# Swaps in a minibinder against General odorant-binding protein 99b

The target was General odorant-binding protein 99b from Sophophora: MKVLIVLLLGLAFVLADHHHHHHDYVVKTHEDLTNYRTQCVEKVHASEELVEKYKKWQYPDDAVTHCYLECIFQKFGFYDTEHGFDVHKIHIQLAGPGVEVHESDEVHQKIAHCAETHSKEGDSCSKAYHAGMCFMNSNLQLVQHSVKV

The starting design, a 63-residue minibinder, was the first baseline: NARRRLRSKQQELAILAARLVSAAQRIEQSGGDDPDLIERYAEMAKDYARLADEIIRDMEALQ

Predicted complex (target, then binder):
Amino acid sequence: MKVLIVLLLGLAFVLADHHHHHHDYVVKTHEDLTNYRTQCVEKVHASEELVEKYKKWQYPDDAVTHCYLECIFQKFGFYDTEHGFDVHKIHIQLAGPGVEVHESDEVHQKIAHCAETHSKEGDSCSKAYHAGMCFMNSNLQLVQHSVKV
Amino acid sequence: NARRRLRSKQQELAILAARLVSAAQRIEQSGGDDPDLIERYAEMAKDYARLADEIIRDMEALQ
Repeated sequence: MKVLIVLLLGLAFVLADHHHHHHDYVVKTHEDLTNYRTQCVEKVHASEELVEKYKKWQYPDDAVTHCYLECIFQKFGFYDTEHGFDVHKIHIQLAGPGVEVHESDEVHQKIAHCAETHSKEGDSCSKAYHAGMCFMNSNLQLVQHSVKV
Repeated sequence: NARRRLRSKQQELAILAARLVSAAQRIEQSGGDDPDLIERYAEMAKDYARLADEIIRDMEALQ
């Protein structure tokens, strides 16, 4: 009984979450992540030791890993060196296909806060890494679920 | 701020529900020929159930 009520509340929350903002962003899958990892490992010449850490969602604070995450976010379409992070696309990926997203959502505000906090850091790789770690660490399960399937 | 954390968990549960529905549709369309997708779906379904249980306990603690 209580589990059914929680499931119904979850469904009702999804249905009540309305946002008219419209983007042609295609939500990425686990296969997309796997392909992007392969491409970005090759691009930055990540060691086998680092690759094993990345598979475990462990991202050391080093220059190779900084550019690895920049590459990953660029492949997802979340980041470019000129405009920084696209908070709306990140939010759409986290929410999943067919789910409306709103700028008032706590998830959106957290991503935006992380991106703004690190917007004036040094090079592009460092900006991508620190902003990315900020929002990924804020709700790692949500991030992992967004690319699990 | 327990009430705020509860609302955040409820939002995450709704997101997981939508993702499970979408993944189930992909499994149906593939005819069940993608065992990796099925395994990841099952893992996410377990995470959904765990989060739902957390929400129930949090709601009870706020009574």

All structures and changes in binding described here were computed, and none was measured.

## I15→H

The mutant I15→H was far less likely to bind, by the model, and was dropped. On the binder's first helix, I15 had rested against the target's A95 and L142. With histidine there, the binder could not be placed reliably. A polar ring probably suited this greasy patch poorly, since burying its nitrogens is costly unless they find hydrogen-bond partners.

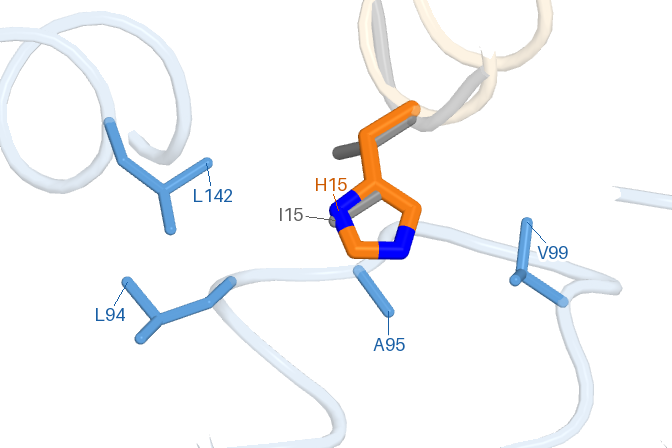
I15→H laid onto the baseline's pose, with the old side chain in gray, the new one in orange and the target's L94, A95, V99 and L142 in blue. In every panel, a dashed line is a polar contact in that particular model; the discussion ignores those that don't recur across predictions.

## S22→Y

The calculation strongly disfavored S22→Y, so serine stayed. S22, further along the first helix, had only grazed P97 in a target loop, and the mutant yielded no trustworthy complex. Tyrosine may have been too large for the space beside that loop.

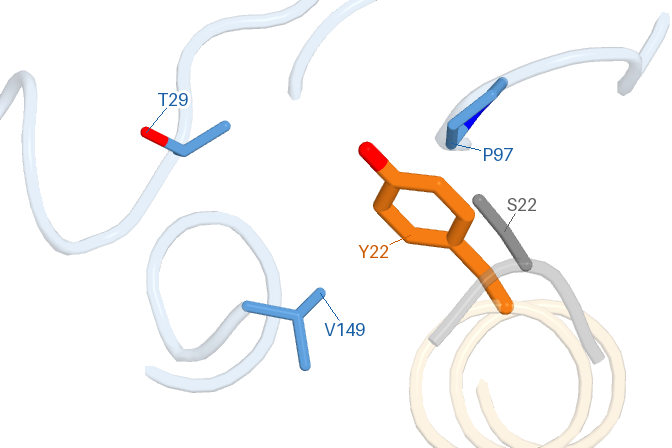
S22→Y near the target's T29, P97 and V149.

## D47→E

D47→E was predicted to be very harmful and was not kept. From the second helix, D47 had leaned on the target's H145, hydrogen-bonded to it and formed a salt bridge with the target's K148. The mutant's placement was uncertain. Glutamate keeps the charge but is one carbon longer, which suggests that reach mattered here.

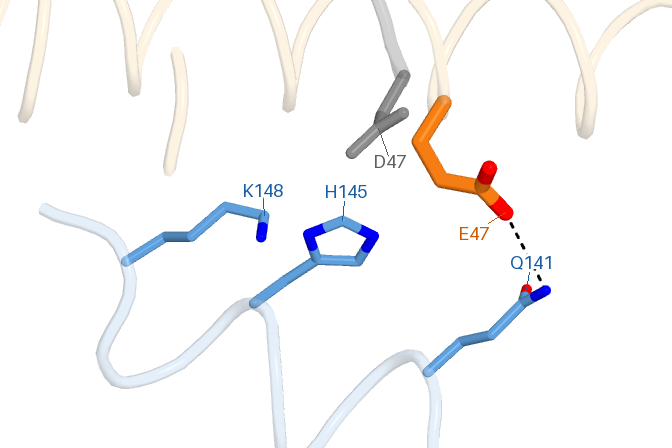
D47→E beside the target's Q141, H145 and K148.

## E12→D

With E12→D, the design was expected to be a much weaker binder, and the baseline stood. E12, on the first helix, had hydrogen-bonded to the target's N139. No dependable arrangement emerged for the mutant, leaving the cause unclear. Aspartate holds its charge closer to the backbone and favors helices less than glutamate does, and either may have contributed.

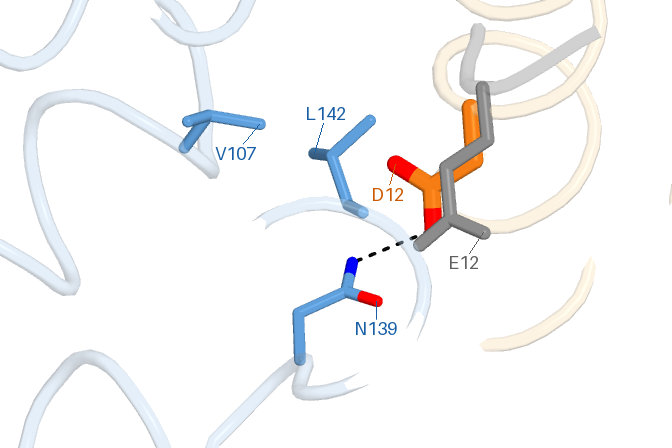
E12→D with the target's V107, N139 and L142.

## A14→P/E43→K

The pair A14→P/E43→K was computed to be highly unfavorable and was discarded. A14 had made no lasting contact with the target, while E43, on the second helix, had formed a salt bridge with the target's K148. The model could not settle on a complex. Proline could have kinked the first helix, and lysine could have turned an attraction into a repulsion, but their effects were not separated.

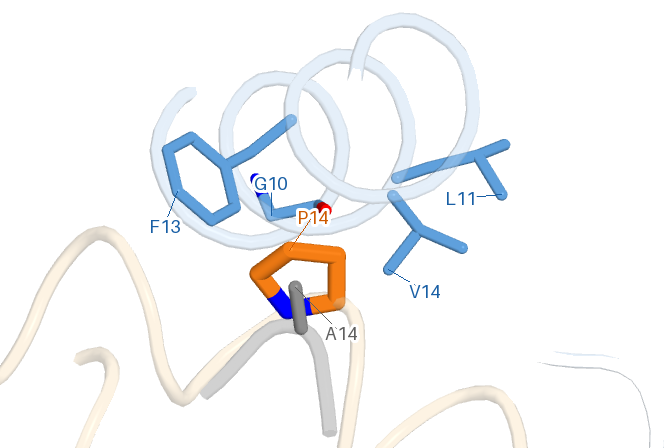
A14→P laid onto the baseline's pose, with the target's G10, L11, F13 and V14.

## R19→W

R19→W was favored by the calculation and became the baseline. On the first helix, R19 had hydrogen-bonded to the backbone of the target's Q93 and S146 and touched its G96 and S146. Tryptophan bonded to the backbone of the target's L94 instead and spread across its A95, G96, P97, S146 and V149. The indole ring offers a broad nonpolar face plus a hydrogen-bond donor, which plausibly suited this surface of small, uncharged residues and accessible backbone.

Elsewhere, the binder's S8 gained a hydrogen bond to the target's E106. The binder's L37 left the target's V149, and D47 lost its salt bridge to the target's K148.

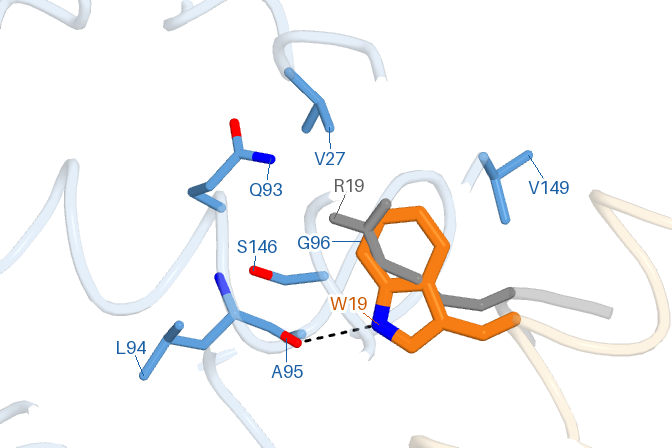
R19→W among the target's V27, Q93, L94, A95, G96, S146 and V149.

## L16→M

The swap L16→M was expected to give a much weaker binder, so leucine remained. L16, on the first helix, had lain against the target's H145, and methionine touched both that residue and the target's Q141. The binder's M44 gained a backbone hydrogen bond to the target's H145, but D47 lost its own bond there, and A23 parted from the target's V149. The longer, more flexible side chain may have shifted how both helices sat, despite its wider contact.

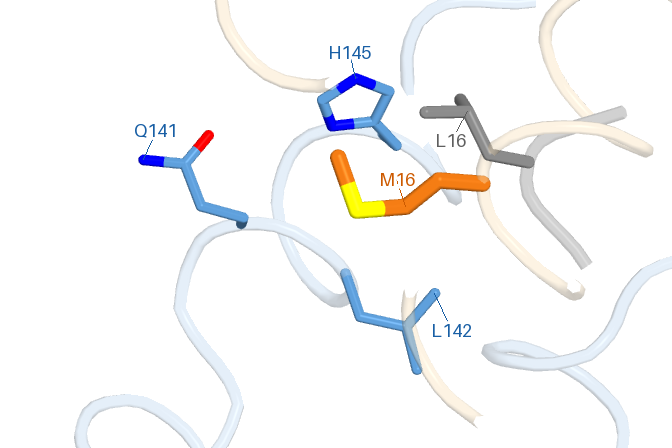
L16→M next to the target's Q141, L142 and H145.

## A23→S/M44→L

By the model, A23→S/M44→L was much less likely to bind, and neither swap was retained. A23 on the first helix and M44 on the second had both touched the target's V149, with M44 also covering its H145 and K148. The mutant had no convincing bound position. Serine adds polarity beside a valine, and branched leucine cannot follow a surface as methionine does, so either could have been responsible.

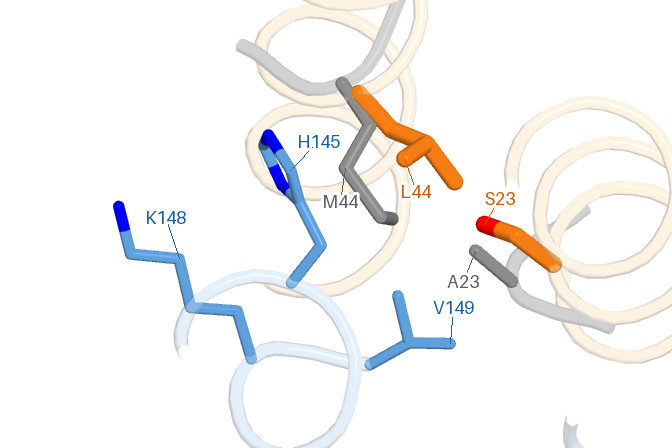
A23→S/M44→L with the target's H145, K148 and V149.

## R4→Y/E12→N

R4→Y/E12→N was predicted to be harmless but no real help, and the baseline was unchanged. Near the start of the first helix, R4 had only brushed the target's E106 and Q109, whereas tyrosine settled against that glutamate. E12 had no persistent contact in this baseline, and asparagine hydrogen-bonded to the target's N139. Asparagine is about as short as aspartate, so length alone probably did not explain the E12→D result, although the baselines differed.

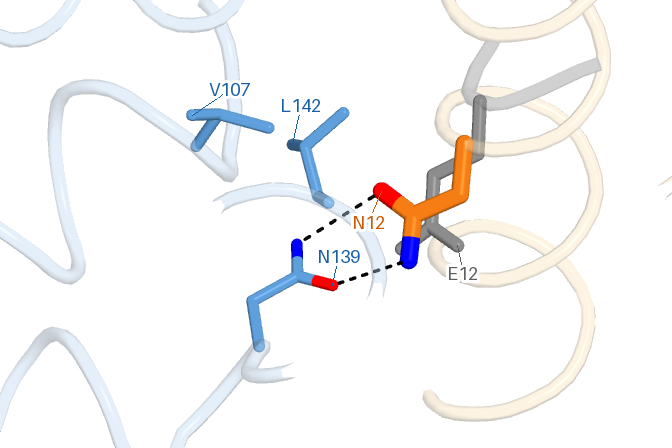
E12→N near the target's V107, N139 and L142.

## I15→F

I15→F was computed to be strongly unfavorable and was set aside. Isoleucine's contacts with the target's A95 and L142 gave way to a complex too uncertain to interpret. Phenylalanine is also hydrophobic, so greasiness alone was evidently insufficient. Its rigid ring may have fitted poorly, or reached polar groups it could not pair with.

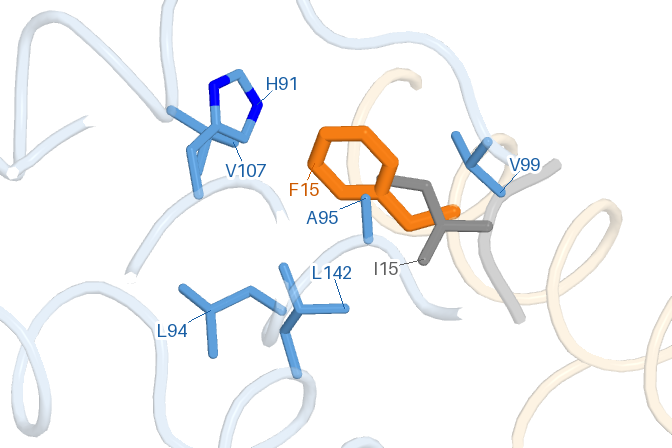
I15→F among the target's H91, L94, A95, V99, V107 and L142.

## R4→Y

On its own, R4→Y was computed to be about neutral and was not carried forward. Tyrosine again lay against the target's E106, replacing arginine's glancing contacts with the target's E106 and Q109. This position seemed to contribute little, and the similar result for the earlier pair implied that E12→N had been roughly neutral too.

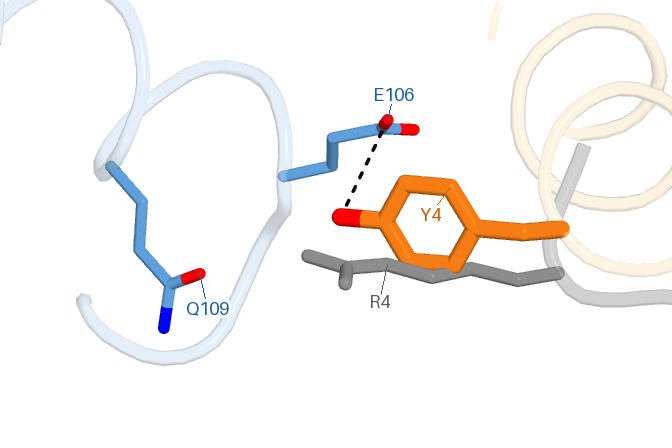
R4→Y beside the target's E106 and Q109.

## I15→Y/S22→V

The mutant I15→Y/S22→V was expected to be a stronger binder and replaced the baseline. Y15 kept isoleucine's contacts with the target's A95 and L142, extended to its H91, V99 and V107, and hydrogen-bonded to that histidine. V22 nestled against the target's P97, which serine had scarcely reached. The binder's Q11 also met the target's V107, while S8 lost its bond to the target's E106 and W19 left the target's A95.

Tyrosine's hydroxyl may have provided an anchor that phenylalanine lacked and histidine was too short to supply, and compact valine is a natural partner for a proline ring. Neither swap was tested alone, so the credit belonged to the pair.

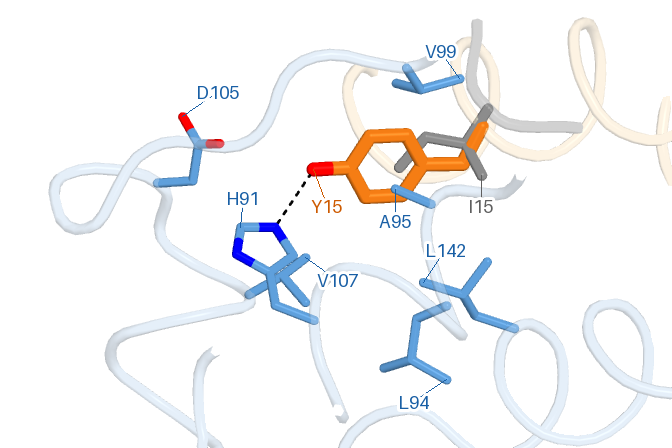
I15→Y among the target's H91, L94, A95, V99, D105, V107 and L142.

## L37→Q

The calculation disfavored L37→Q, and leucine was kept. L37, on the second helix, had made only marginal contact with the target's K148. Glutamine made no consistent contact, and the binder's Q11 lost touch with the target's V107. These small changes did not readily explain the outcome, though leucine may have helped hold the binder's own helices together.

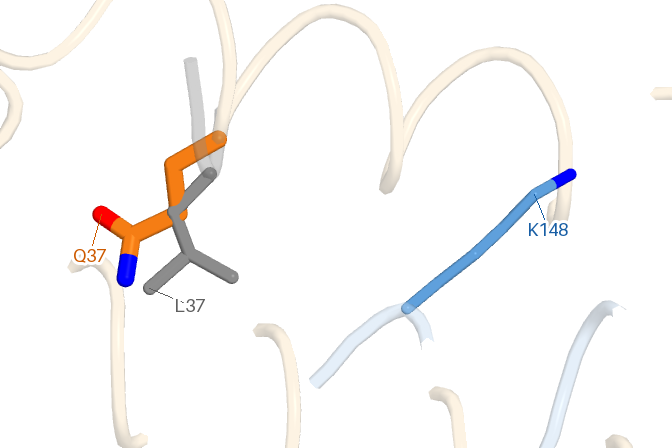
L37→Q near the target's K148.

## R26→E

R26→E left the design far less likely to bind, by the model, and was rejected. Late in the first helix, both side chains touched the target's V149, but the binder's A23 lost that contact in the mutant. V149 ends the target chain, so its terminal carboxylate may have attracted arginine and repelled glutamate. A new backbone bond from the binder's Q11 to the target's V107 and a salt bridge from E12 to the target's K110 did not compensate.

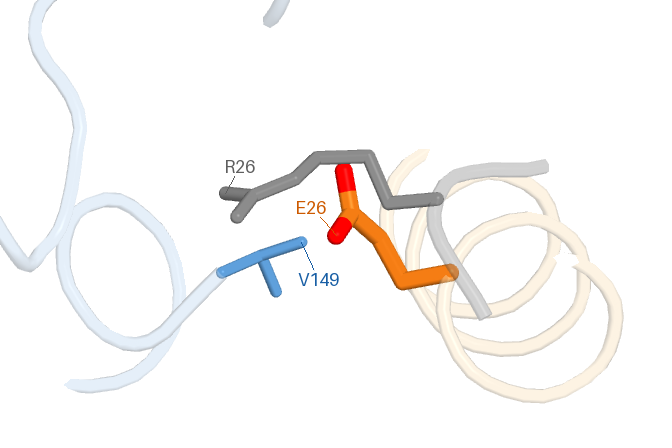
R26→E beside the target's V149.

## E12→K

E12→K was predicted to make little difference, so glutamate stayed. E12 had merely skimmed the target's N139 and L142. Lysine lay along that asparagine and hydrogen-bonded to it and to the backbone of the target's S138. The binder's Q11 gained bonds to the target's D105 and the backbone of its E106 and V107, while E43 lost its salt bridge to the target's K148. Polar contacts that compete with water often bring little net gain, which may have been the case here.

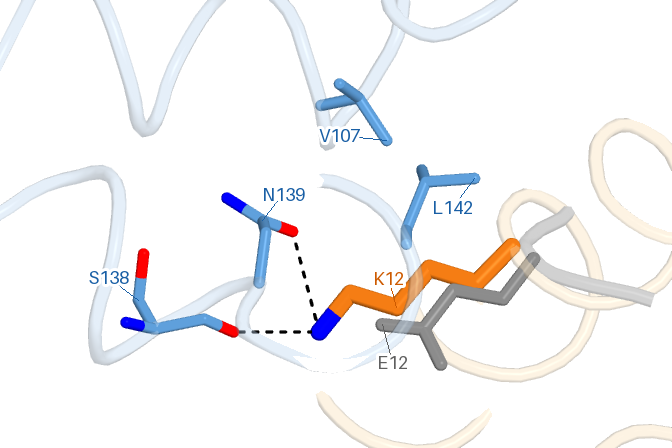
E12→K with the target's V107, S138, N139 and L142.

## Y15→L/S30→T

Y15→L/S30→T was expected to be a weaker binder and was not adopted. Leucine touched only the target's A95 and L142, giving up tyrosine's hydrogen bond to the target's H91 and its reach to the target's V99 and V107. Neither serine nor threonine at binder position 30 engaged the target. The loss of tyrosine was therefore the likelier cause, although the swaps were not isolated.

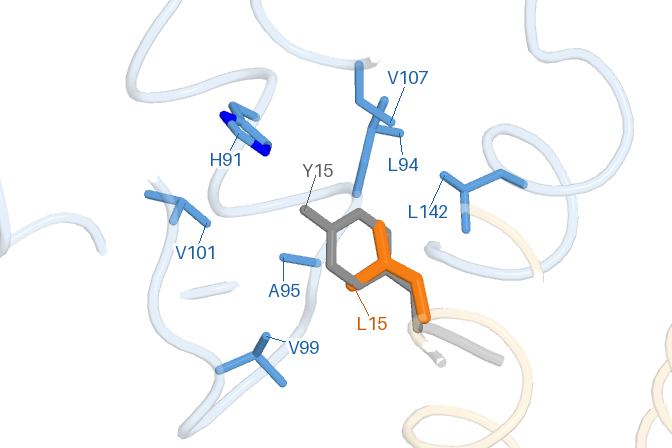
Y15→L among the target's H91, L94, A95, V99, V101, V107 and L142.

## L16→V/V22→W

The calculation heavily disfavored L16→V/V22→W, and the baseline held. L16 had rested on the target's H145 and V22 on the target's P97, but the mutant could not be positioned with any certainty. Valine may have been too short at position 16, or tryptophan too bulky at 22, as tyrosine had seemed to be.

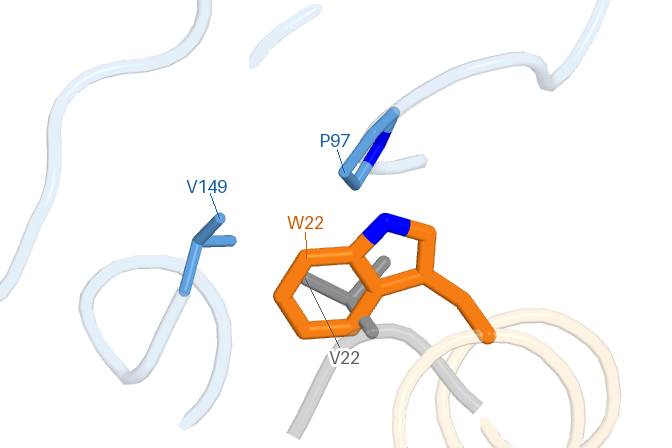
V22→W next to the target's P97 and V149.

## A18→N

A18→N was predicted to be helpful and became the baseline. Midway along the first helix, A18 had hardly reached the target's A95 and V99. Asparagine touched that valine and hydrogen-bonded to the backbone of the target's A95 and P97. Loops leave backbone groups available, and a short amide is well suited to meeting them.

The binder's Q11 gained the same hydrogen bonds as in the E12→K mutant, and E43 lost the same salt bridge. Since those shifts had accompanied a neutral result before, asparagine's own contacts were the likelier source of the gain.

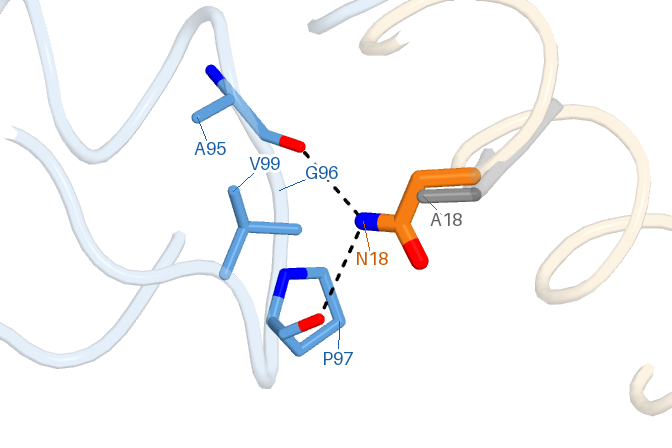
A18→N beside the target's A95, G96, P97 and V99.

## The final design

The best design carried I15→Y/A18→N/R19→W/S22→V: NARRRLRSKQQELAYLANWLVVAAQRIEQSGGDDPDLIERYAEMAKDYARLADEIIRDMEALQ

It was expected to be a much stronger binder than the starting design, and its interface was modelled with confidence.

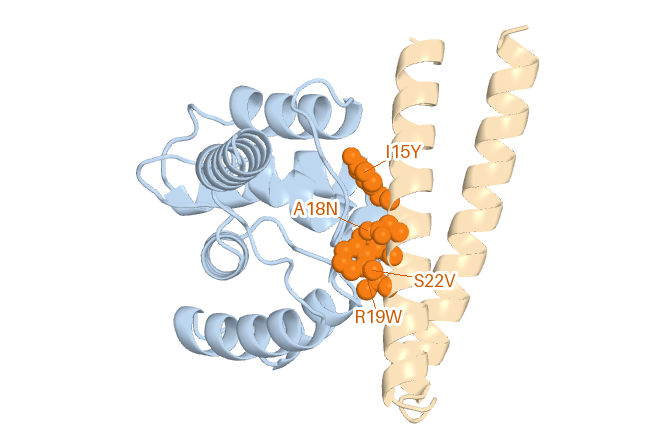
The whole final complex, with the target in pale blue, the binder in pale orange and the side chains that differ from the start as orange spheres.

## What this target wants from a binder

The predictions favored a first helix that combined nonpolar coverage with well-placed hydrogen bonds around the target's H91 to V99. The binder's Y15 reached the target's H91 while covering its A95, V99, V107 and L142. N18 bonded to the target's backbone, W19 spanned from the target's G96 and P97 to its S146 and V149, and a compact V22 met the same proline.

Toward the target's C-terminus, the calculations favored keeping the binder's L16 and D47 against the target's H145, and R26 at the target's V149. The binder's A23 and M44, changed only together, also looked worth preserving, as did L37. Binder positions 4 and 12 were more tolerant, apart from aspartate at 12 in the starting design.

The predictions argued against histidine or phenylalanine at binder position 15, and probably leucine too. They also disfavored large aromatic rings at 22, a negative charge at 26, and even the conservative swaps L16→M and D47→E. Extra contacts alone did not guarantee stronger predicted binding, and the favored mutants all improved the fit around the target's G96–V99 loop.